# Antibody recognition of a putative Fis-like DNA-binding protein

The target is a putative Fis-like DNA-binding protein from unclassified Gammaproteobacteria.

Target sequence: MNPSNTATNNVHNLTLVKNKPSQAEQLLSQNKPLRTCADEALQEYFSNLNGTKPSGIYNMVLQEIEIPLLKQILKYTGGNQSRAAILLGINRGTLRKKLKTYGMLD

Starting Fv, with heavy (HC) and light (LC) chains each numbered sequentially: VH: QVQLQESGPGLVKPSQTLSLTCSFSGFSLTDPTLGVGWIRQPSGKGLEWLAHIYHNDNAEYNPSLKSRLTISKDTSKNQVSLKITSVTAADTAVYFCARLKPALYIFDSWGQGTLVTVSS VL: DIQMTQSTSSLSASVGDRVTITCRASQSIRGDVNWYQQKPGKAVKLLIYWGSKLHSGVPSRFSGSGSGTDYTLTISSLQQEDFATYFCQQTRNYPWTFGQGTKLEIK

Modelled complex:
């Protein structure tokens, strides 16, 4: 078994397995649609499994998108959870539960 | 109360392996929202991030040191270890461990540090 | 690698002063900056994260601001316990890197 173990359900696997793009490629990636960035990251993730069977992928991918979304909304609202919930289109209880689940309550 | 404490050998000879242990309380790496990292500070210099480990044994390493670093954890003992092989005088520093909240990208609780000197 | 530069290594000030400490990144880090306080013999303390978010339990006289490559930590009314070394950290790209520190000394 390959000891590099990329099959864990830790969402950081998507970020840990990134290629080393050239500076020009990094600049171009700054303009890509979100779905394209996600597709490329997932393509790299699956290509680096080396025969390991993944599990829990749905929540892993959802967490990778929701965490930066919640971070950016909270930065935009200055930490105001009530305003953030309104902008997200979800109730405050749902937002707070997600923040707790993701370890984003300080 | 979250607390972290570093322990290490104090003095290590060149070419040997430096082994450090972070013992912590007030949290556990059974919590998937937490991790532990290592940061060092050479005398009179700034801080250098070395590595950190998540609850599931995934880890990140400073690429400049990656070939010499190994981070590991013992969740049941609330311990995280760092090994640095083939040490030189450039590895002389105060070594800190710190709790990582990966989703916030912060080290929110630090140990007081332990001095390691590499000398003949 | 992203280099973080604190151009002022030492700053003298008096209790009650407004103090600003600067940090410059070698490329845009889009607010992914933490600020830490270090005192000799004590654990390092997180002050600010995400560029401007005050960490729980940190006094409100501390604030962070900035965008792009230029970031600041401000202490609005310096207290006796604020004399320490302050450093910024970027978390935009691995390796995570710190500034060299700014030592805040009593005038």
């Amino acid at each position: 078994m390959n000891p590099s173990n990329t099959a864990t359900n830790n969402v950081h696997n998507l970020t840990l397995v990134k290629n080393k793009p050239s500076q020009a490629e990094q600049l171009l990636s700054q303009n890509k649609p979100l779905r394209t960035c996600a597709d490329e990251a997932l393509q790299e993730y699956f290509s680096n499994l080396n025969g390991t069977k993944p599990s829990g992928i749905y929540n892993m991918v959802l967490q990778e998108i929701e965490i930066p979304l919640l971070k950016q909304i909270l930065k935009y609202t200055g930490g105001n959870q009530s305003r953030a919930a309104i902008l997200l289109g979800i109730n405050r209880g749902t937002l707070r539960k997600k923040l707790k689940t993701y370890g984003m309550l300080d | 109360q979250v607390q972290l404490q570093e322990s290490g050998p104090g003095l290590v000879k060149p070419s040997q392996t430096l082994s450090l242990t972070c013992s912590f309380s007030g949290f556990s790496l059974t919590d998937p929202t937490l991790g532990v990292g290592w940061i060092r500070q050479p005398s009179g210099k700034g801080l250098e991030w070395l590595a950190h480990i998540y609850h599931n044994d995934n880890a990140e390493y400073n690429p400049s040191l990656k070939s010499r670093l190994t981070i590991s954890k013992d969740t049941s003992k609330n311990q995280v270890s760092l090994k640095i092989t083939s040490v030189t005088a450039a590895d002389t520093a105060v070594y800190f461990c710190a709790r990582l909240k990966p989703a916030l990208y912060i080290f929110d609780s630090w140990g007081q540090g332990t001095l390691v000197t590499v000398s003949s | 690698d992203i280099q973080m530069t604190q151009s002022t290594s030492s700053l003298s000030a008096s209790v009650g002063d407004r103090v600003t400490i600067t940090c410059r990144a070698s490329q845009s880090i889009r607010g992914d900056v933490n600020w830490y306080q270090q005192k000799p013999g004590k654990a390092v303390k997180l002050l600010i994260y995400w560029g401007s978010k005050l960490h729980s339990g940190v006094p409100s006289r501390f604030s962070g601001s900035g965008s792009g490559t230029d970031y600041t930590l401000t202490i609005s009314s310096l207290q006796q316990e604020d004399f320490a070394t302050y450093f910024c950290q970027q978390t935009r790209n691995y390796p995570w890197t710190f500034g060299q520190g700014t030592k805040l000394e009593i005038k």

Nothing here is measured; every structure and outcome is a computed prediction.

## 1. HC L104Y

Tyrosine replaces HC Leu104, a CDR-H3 residue resting against target Met104. Predicted binding deteriorates sharply, and no reliable pose emerges. A rigid aromatic ring probably fits this spot poorly. The starting design remains the baseline.

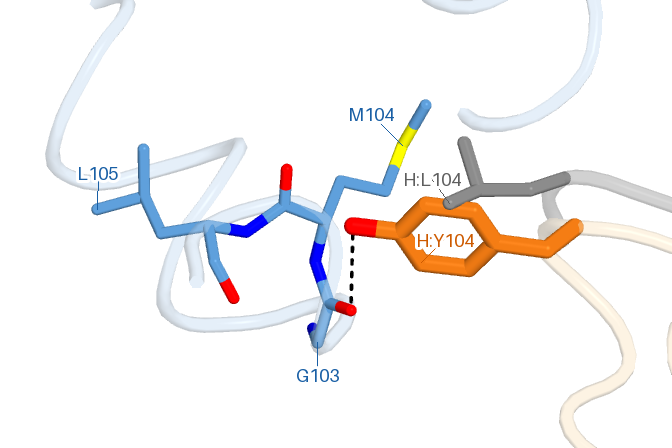
HC L104Y (old side chain gray, new orange) with target Gly103, Met104 and Leu105 (blue). Each close-up shows one of several predicted models, with close polar atoms joined by dashes; a bond that most other predictions lack is treated as absent in the text.

## 2. HC E60N

HC Glu60, in CDR-H2, has no lasting target contact. When asparagine is modeled here, the complex's stability is essentially unaffected. The pose shifts, but asparagine also finds no partner, suggesting that this charge matters little. The edit is set aside.

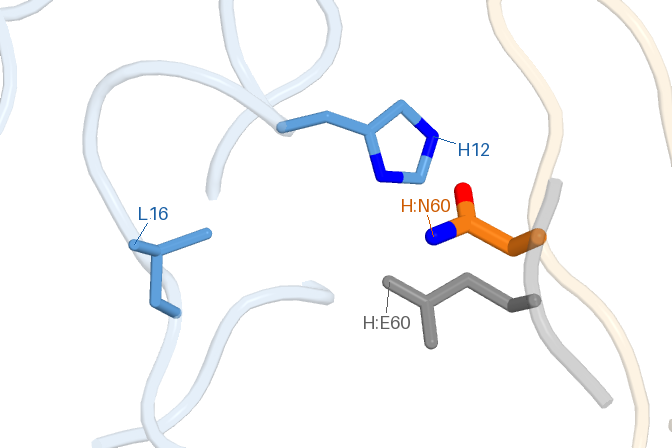
HC E60N with target His12 and Leu16.

## 3. HC L104V

This edit shortens HC Leu104, the neighbor of target Met104, to valine. The predicted consequence is much weaker binding, without a dependable pose. Greasiness alone seems insufficient: valine branches close to the backbone and may lack the necessary reach. Leucine stays.

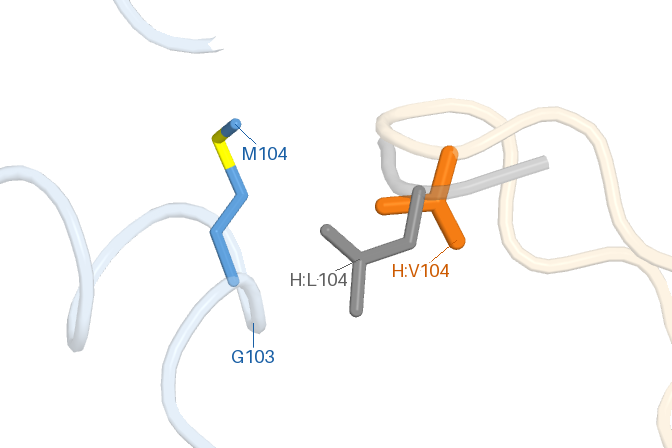
HC L104V with target Gly103 and Met104.

## 4. HC Y105E

Glutamate replaces HC Tyr105, a CDR-H3 residue with no persistent target partner. Predicted binding improves. The carboxylate forms a salt bridge with target Lys71, while the pose adjusts and HC Tyr54 leaves target His12. Pairing opposite charges plausibly outweighs that loss. This mutant becomes the baseline.

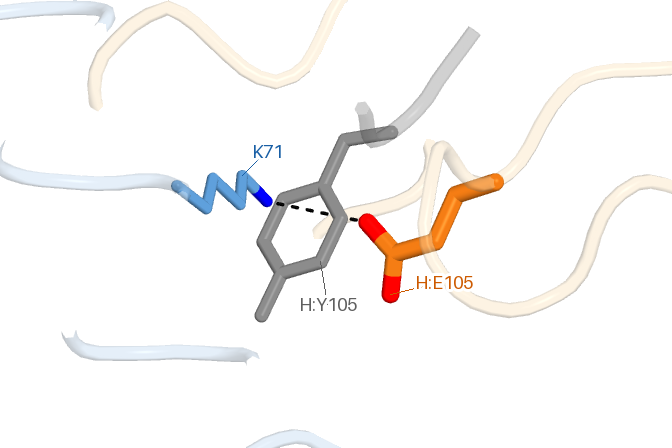
HC Y105E with target Lys71.

## 5. HC E60H, HC L104H and LC Y49F

Histidines replace the unengaged HC Glu60 and HC Leu104, which touches target Met104. Phenylalanine replaces framework LC Tyr49, which lies against target Asp106 and hydrogen-bonds to it. When these edits are modeled, the complex is greatly destabilized, and none is kept.

No trustworthy pose remains. A polar ring at HC position 104 and the missing tyrosine hydroxyl are both plausible causes, but their effects cannot be separated.

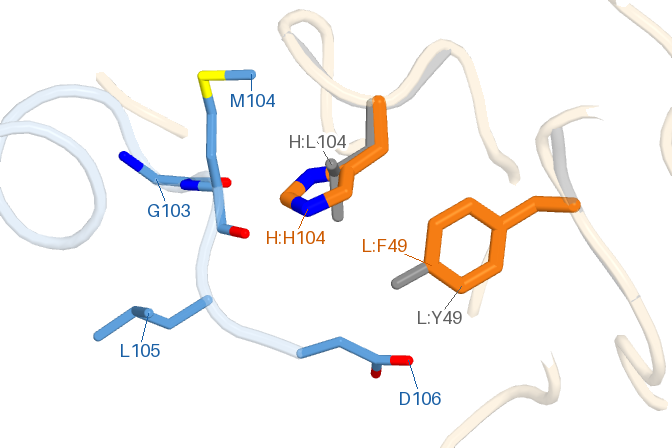
HC L104H and LC Y49F, overlaid on the baseline pose, with target Gly103 through Asp106.

## 6. LC G31A

This edit adds a methyl group to LC Gly31, which grazes target Lys75 from CDR-L1. The prediction is that binding holds. Alanine likewise only brushes the lysine, so a methyl apparently fits without contributing much. The shifted pose adds a backbone hydrogen bond from LC Thr91 to target Lys20. The baseline is unchanged.

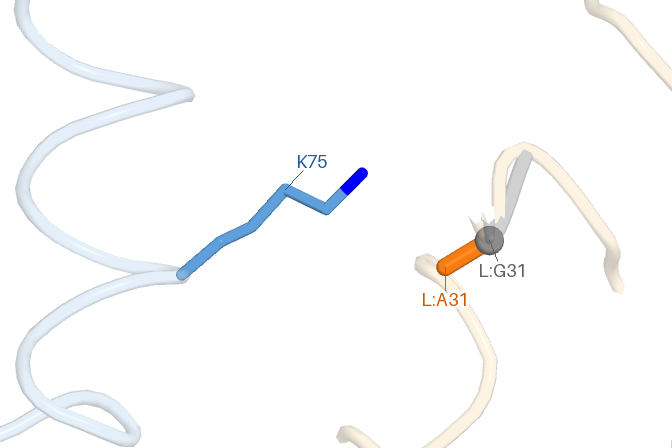
LC G31A with target Lys75, the baseline overlaid on the mutant's pose.

## 7. HC T33Y, HC N58V and LC G31Y

Tyrosines replace HC Thr33, which sits against target Tyr102 and Gly103, and LC Gly31, which skims target Lys75. Valine replaces HC Asn58, which lacks a steady partner. Predicted binding deteriorates severely, leaving no well-defined pose. Either ring could crowd the interface, although no single edit can be blamed. All are discarded.

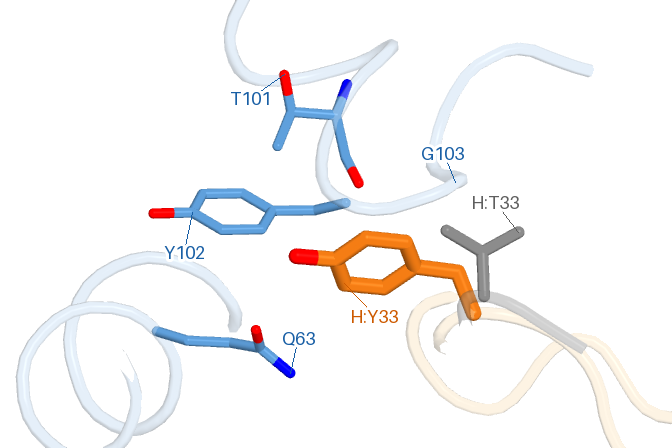
HC T33Y, overlaid on the baseline pose, with target Gln63, Thr101, Tyr102 and Gly103.

## 8. LC K53M

LC Lys53, in CDR-L2, makes no sustained target contact. When methionine is modeled in its place, the complex is stabilized, giving a new baseline.

Methionine settles against target Gly78, whose lack of a side chain may let an uncharged neighbor approach closely. As the pose moves, HC Lys101 gains a hydrogen bond to the backbone of target Leu105. In exchange, HC Ala103 leaves target Met104, HC Glu105 loses its bridge to target Lys71, and LC Arg30 loses its backbone hydrogen bond to target Lys75.

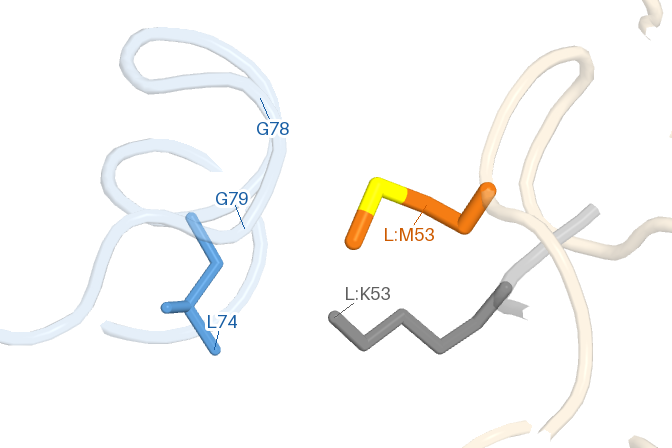
LC K53M with target Leu74, Gly78 and Gly79.

## 9. LC G31V

Valine replaces LC Gly31, still in glancing contact with target Lys75. The computed consequence is that binding worsens, so glycine stays.

Valine presses against that lysine, and the pose reverses the preceding exchange: the lost contacts return, while those of LC Met53 and HC Lys101 disappear. Bulk beyond alanine seems to push the antibody into a less favorable position, despite the added local contact.

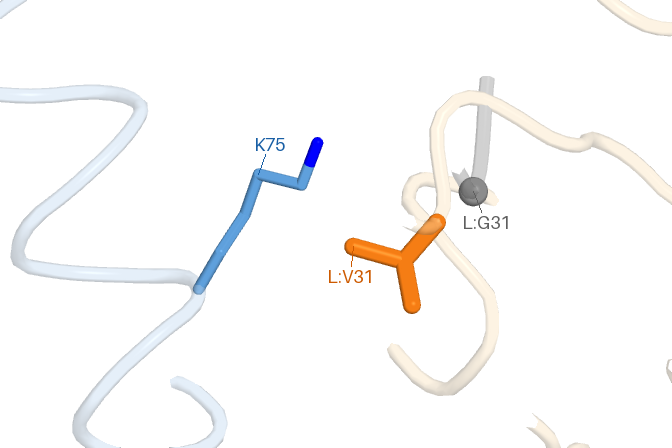
LC G31V with target Lys75.

## 10. HC L104W, LC D32Y and LC S56R

Tryptophan replaces HC Leu104 beside target Met104, and tyrosine replaces LC Asp32, salt-bridged to target Lys71. Arginine replaces LC Ser56, which touches target Asp106 and makes a backbone hydrogen bond to it. Predicted binding deteriorates greatly, with no credible pose. Added bulk and a lost charge pair may both contribute, though their shares are unknown. The baseline stands.

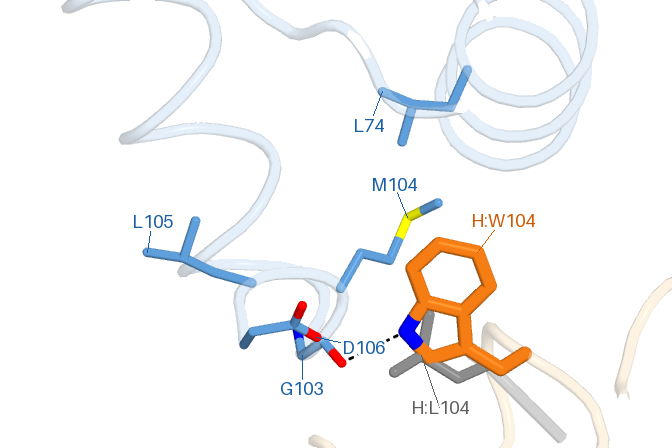
HC L104W with target Leu74 and Gly103 through Asp106.

## 11. HC H55Y

HC His55, in CDR-H2, has no regular target partner. When tyrosine is modeled here, the complex is about as stable as before. The pose moves, yet the new ring remains unengaged, which probably explains the indifference. The edit is not retained.

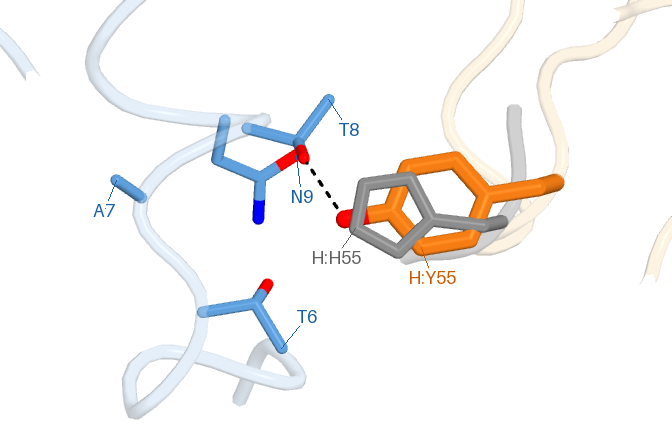
HC H55Y with target Thr6 through Asn9.

## 12. HC N58L

Leucine replaces HC Asn58, a CDR-H2 residue that now brushes target Asn9. Binding is predicted to hold. In the adjusted pose leucine has no lasting contact, suggesting that the original touch is worth little. Asparagine stays.

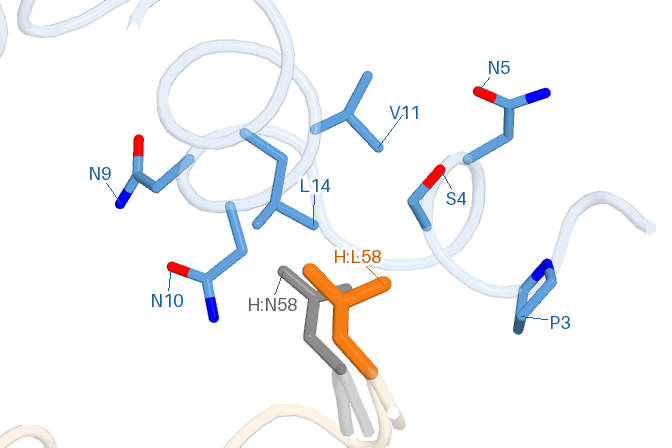
HC N58L with target residues including Asn9, Asn10, Val11 and Leu14.

## 13. HC D31N, HC L104M and LC S52G

Methionine replaces HC Leu104 against target Met104. HC Asp31 and LC Ser52, neither steadily touching the target, become asparagine and glycine. Predicted binding improves, and all three edits enter the baseline.

HC Met104 preserves the contact with target Met104, and HC Ala103 joins it as the pose shifts. HC Glu105 and LC Asp32 both gain salt bridges to target Lys20. Flexible, unbranched methionine may adapt where valine and rings cannot, but the accompanying edits could also account for the gain.

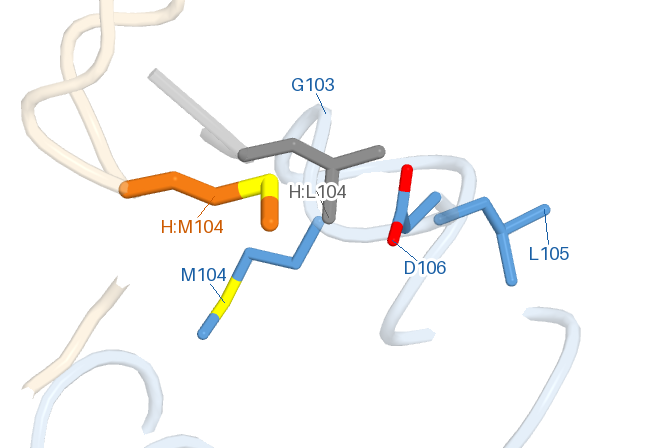
HC L104M with target Gly103 through Asp106.

## 14. LC R30Y

LC Arg30, in CDR-L1, now lies against target Gln26 and hydrogen-bonds to it. When tyrosine is modeled instead, stability is largely unaffected. Tyrosine reproduces both interactions in a shifted pose, so reach and hydrogen bonding seem to matter more than charge. The baseline keeps arginine.

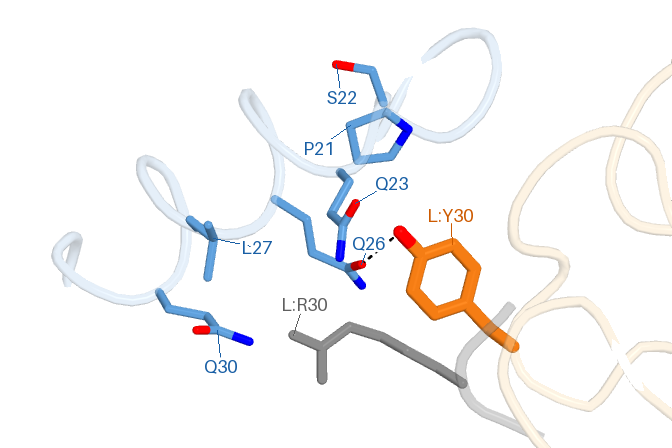
LC R30Y with target residues including Gln23, Gln26 and Leu27.

## 15. LC W50E

Glutamate replaces LC Trp50, whose ring extends from CDR-L2 across target Lys71, Leu74, Lys75 and Met104. The predicted consequence is far weaker binding, and the edit is dropped.

Glutamate still touches both lysines but loses target Leu74 and Met104. In the altered pose, target Lys71 trades its salt bridge with LC Asp32 for one with HC Glu105, and LC Asn93 meets target Asn19. A complementary charge apparently cannot replace broad nonpolar coverage.

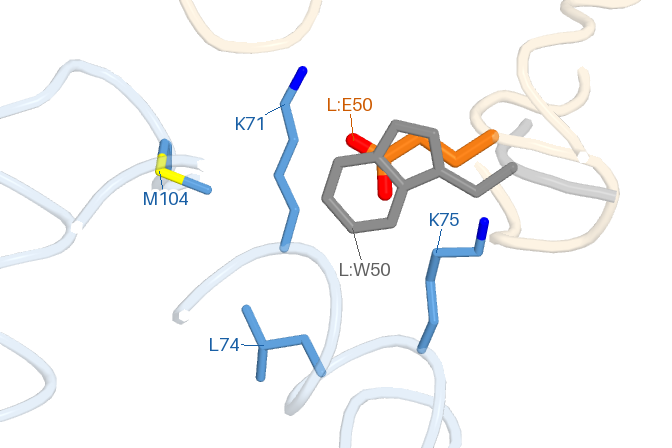
LC W50E with target Lys71, Leu74, Lys75 and Met104.

## 16. HC Y54W

Tryptophan replaces HC Tyr54, a CDR-H2 residue without a steady contact in this baseline. Predicted binding remains comparable, and the edit is not adopted. The larger ring finds no partner either. The pose shifts, and target Lys20 loses its bonds to HC Glu105, LC Asp32 and LC Thr91; the contacts do not explain why this costs so little.

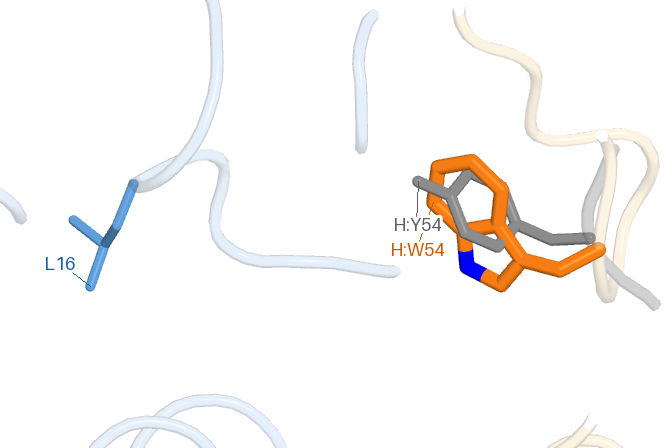
HC Y54W with target Leu16.

## What the target wants from a binder

Mutant 13 ranks best overall, with predicted binding far better than the start's and a confidently modeled interface. It carries HC D31N, L104M and Y105E, and LC S52G and K53M.

Final sequence: VH: QVQLQESGPGLVKPSQTLSLTCSFSGFSLTNPTLGVGWIRQPSGKGLEWLAHIYHNDNAEYNPSLKSRLTISKDTSKNQVSLKITSVTAADTAVYFCARLKPAMEIFDSWGQGTLVTVSS VL: DIQMTQSTSSLSASVGDRVTITCRASQSIRGDVNWYQQKPGKAVKLLIYWGGMLHSGVPSRFSGSGSGTDYTLTISSLQQEDFATYFCQQTRNYPWTFGQGTKLEIK

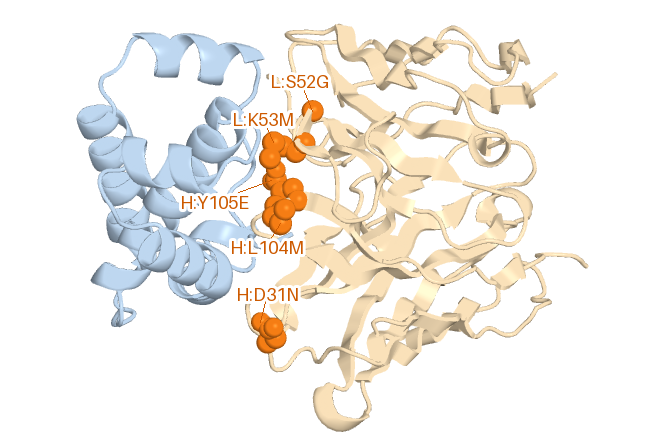
The final complex, with the target pale blue, the antibody pale orange and side chains differing from the start as orange spheres.

The predictions favor nonpolar contact around target Met104, supplied by a broad aromatic at LC position 50 and leucine or methionine at HC position 104. Nearby, HC Ala103 meets target Ile67 and Met104, and HC Thr33 meets target Tyr102 and Gly103. Methionine is preferred to lysine at LC position 53, facing target Gly78.

Around this core, the models favor acidic side chains at HC position 105 and LC position 32, within reach of target Lys20 or Lys71, although the pairings vary. LC Tyr49, His55 and Ser56 hydrogen-bond to target Asp106. These three, like LC Asp32, are never tested alone. The single edits in CDR-H2 and at LC position 30 make little difference.

The predictions argue against valine or rings at HC position 104, side chains larger than alanine at LC position 31, and trading the nonpolar surface of LC Trp50 for a negative charge.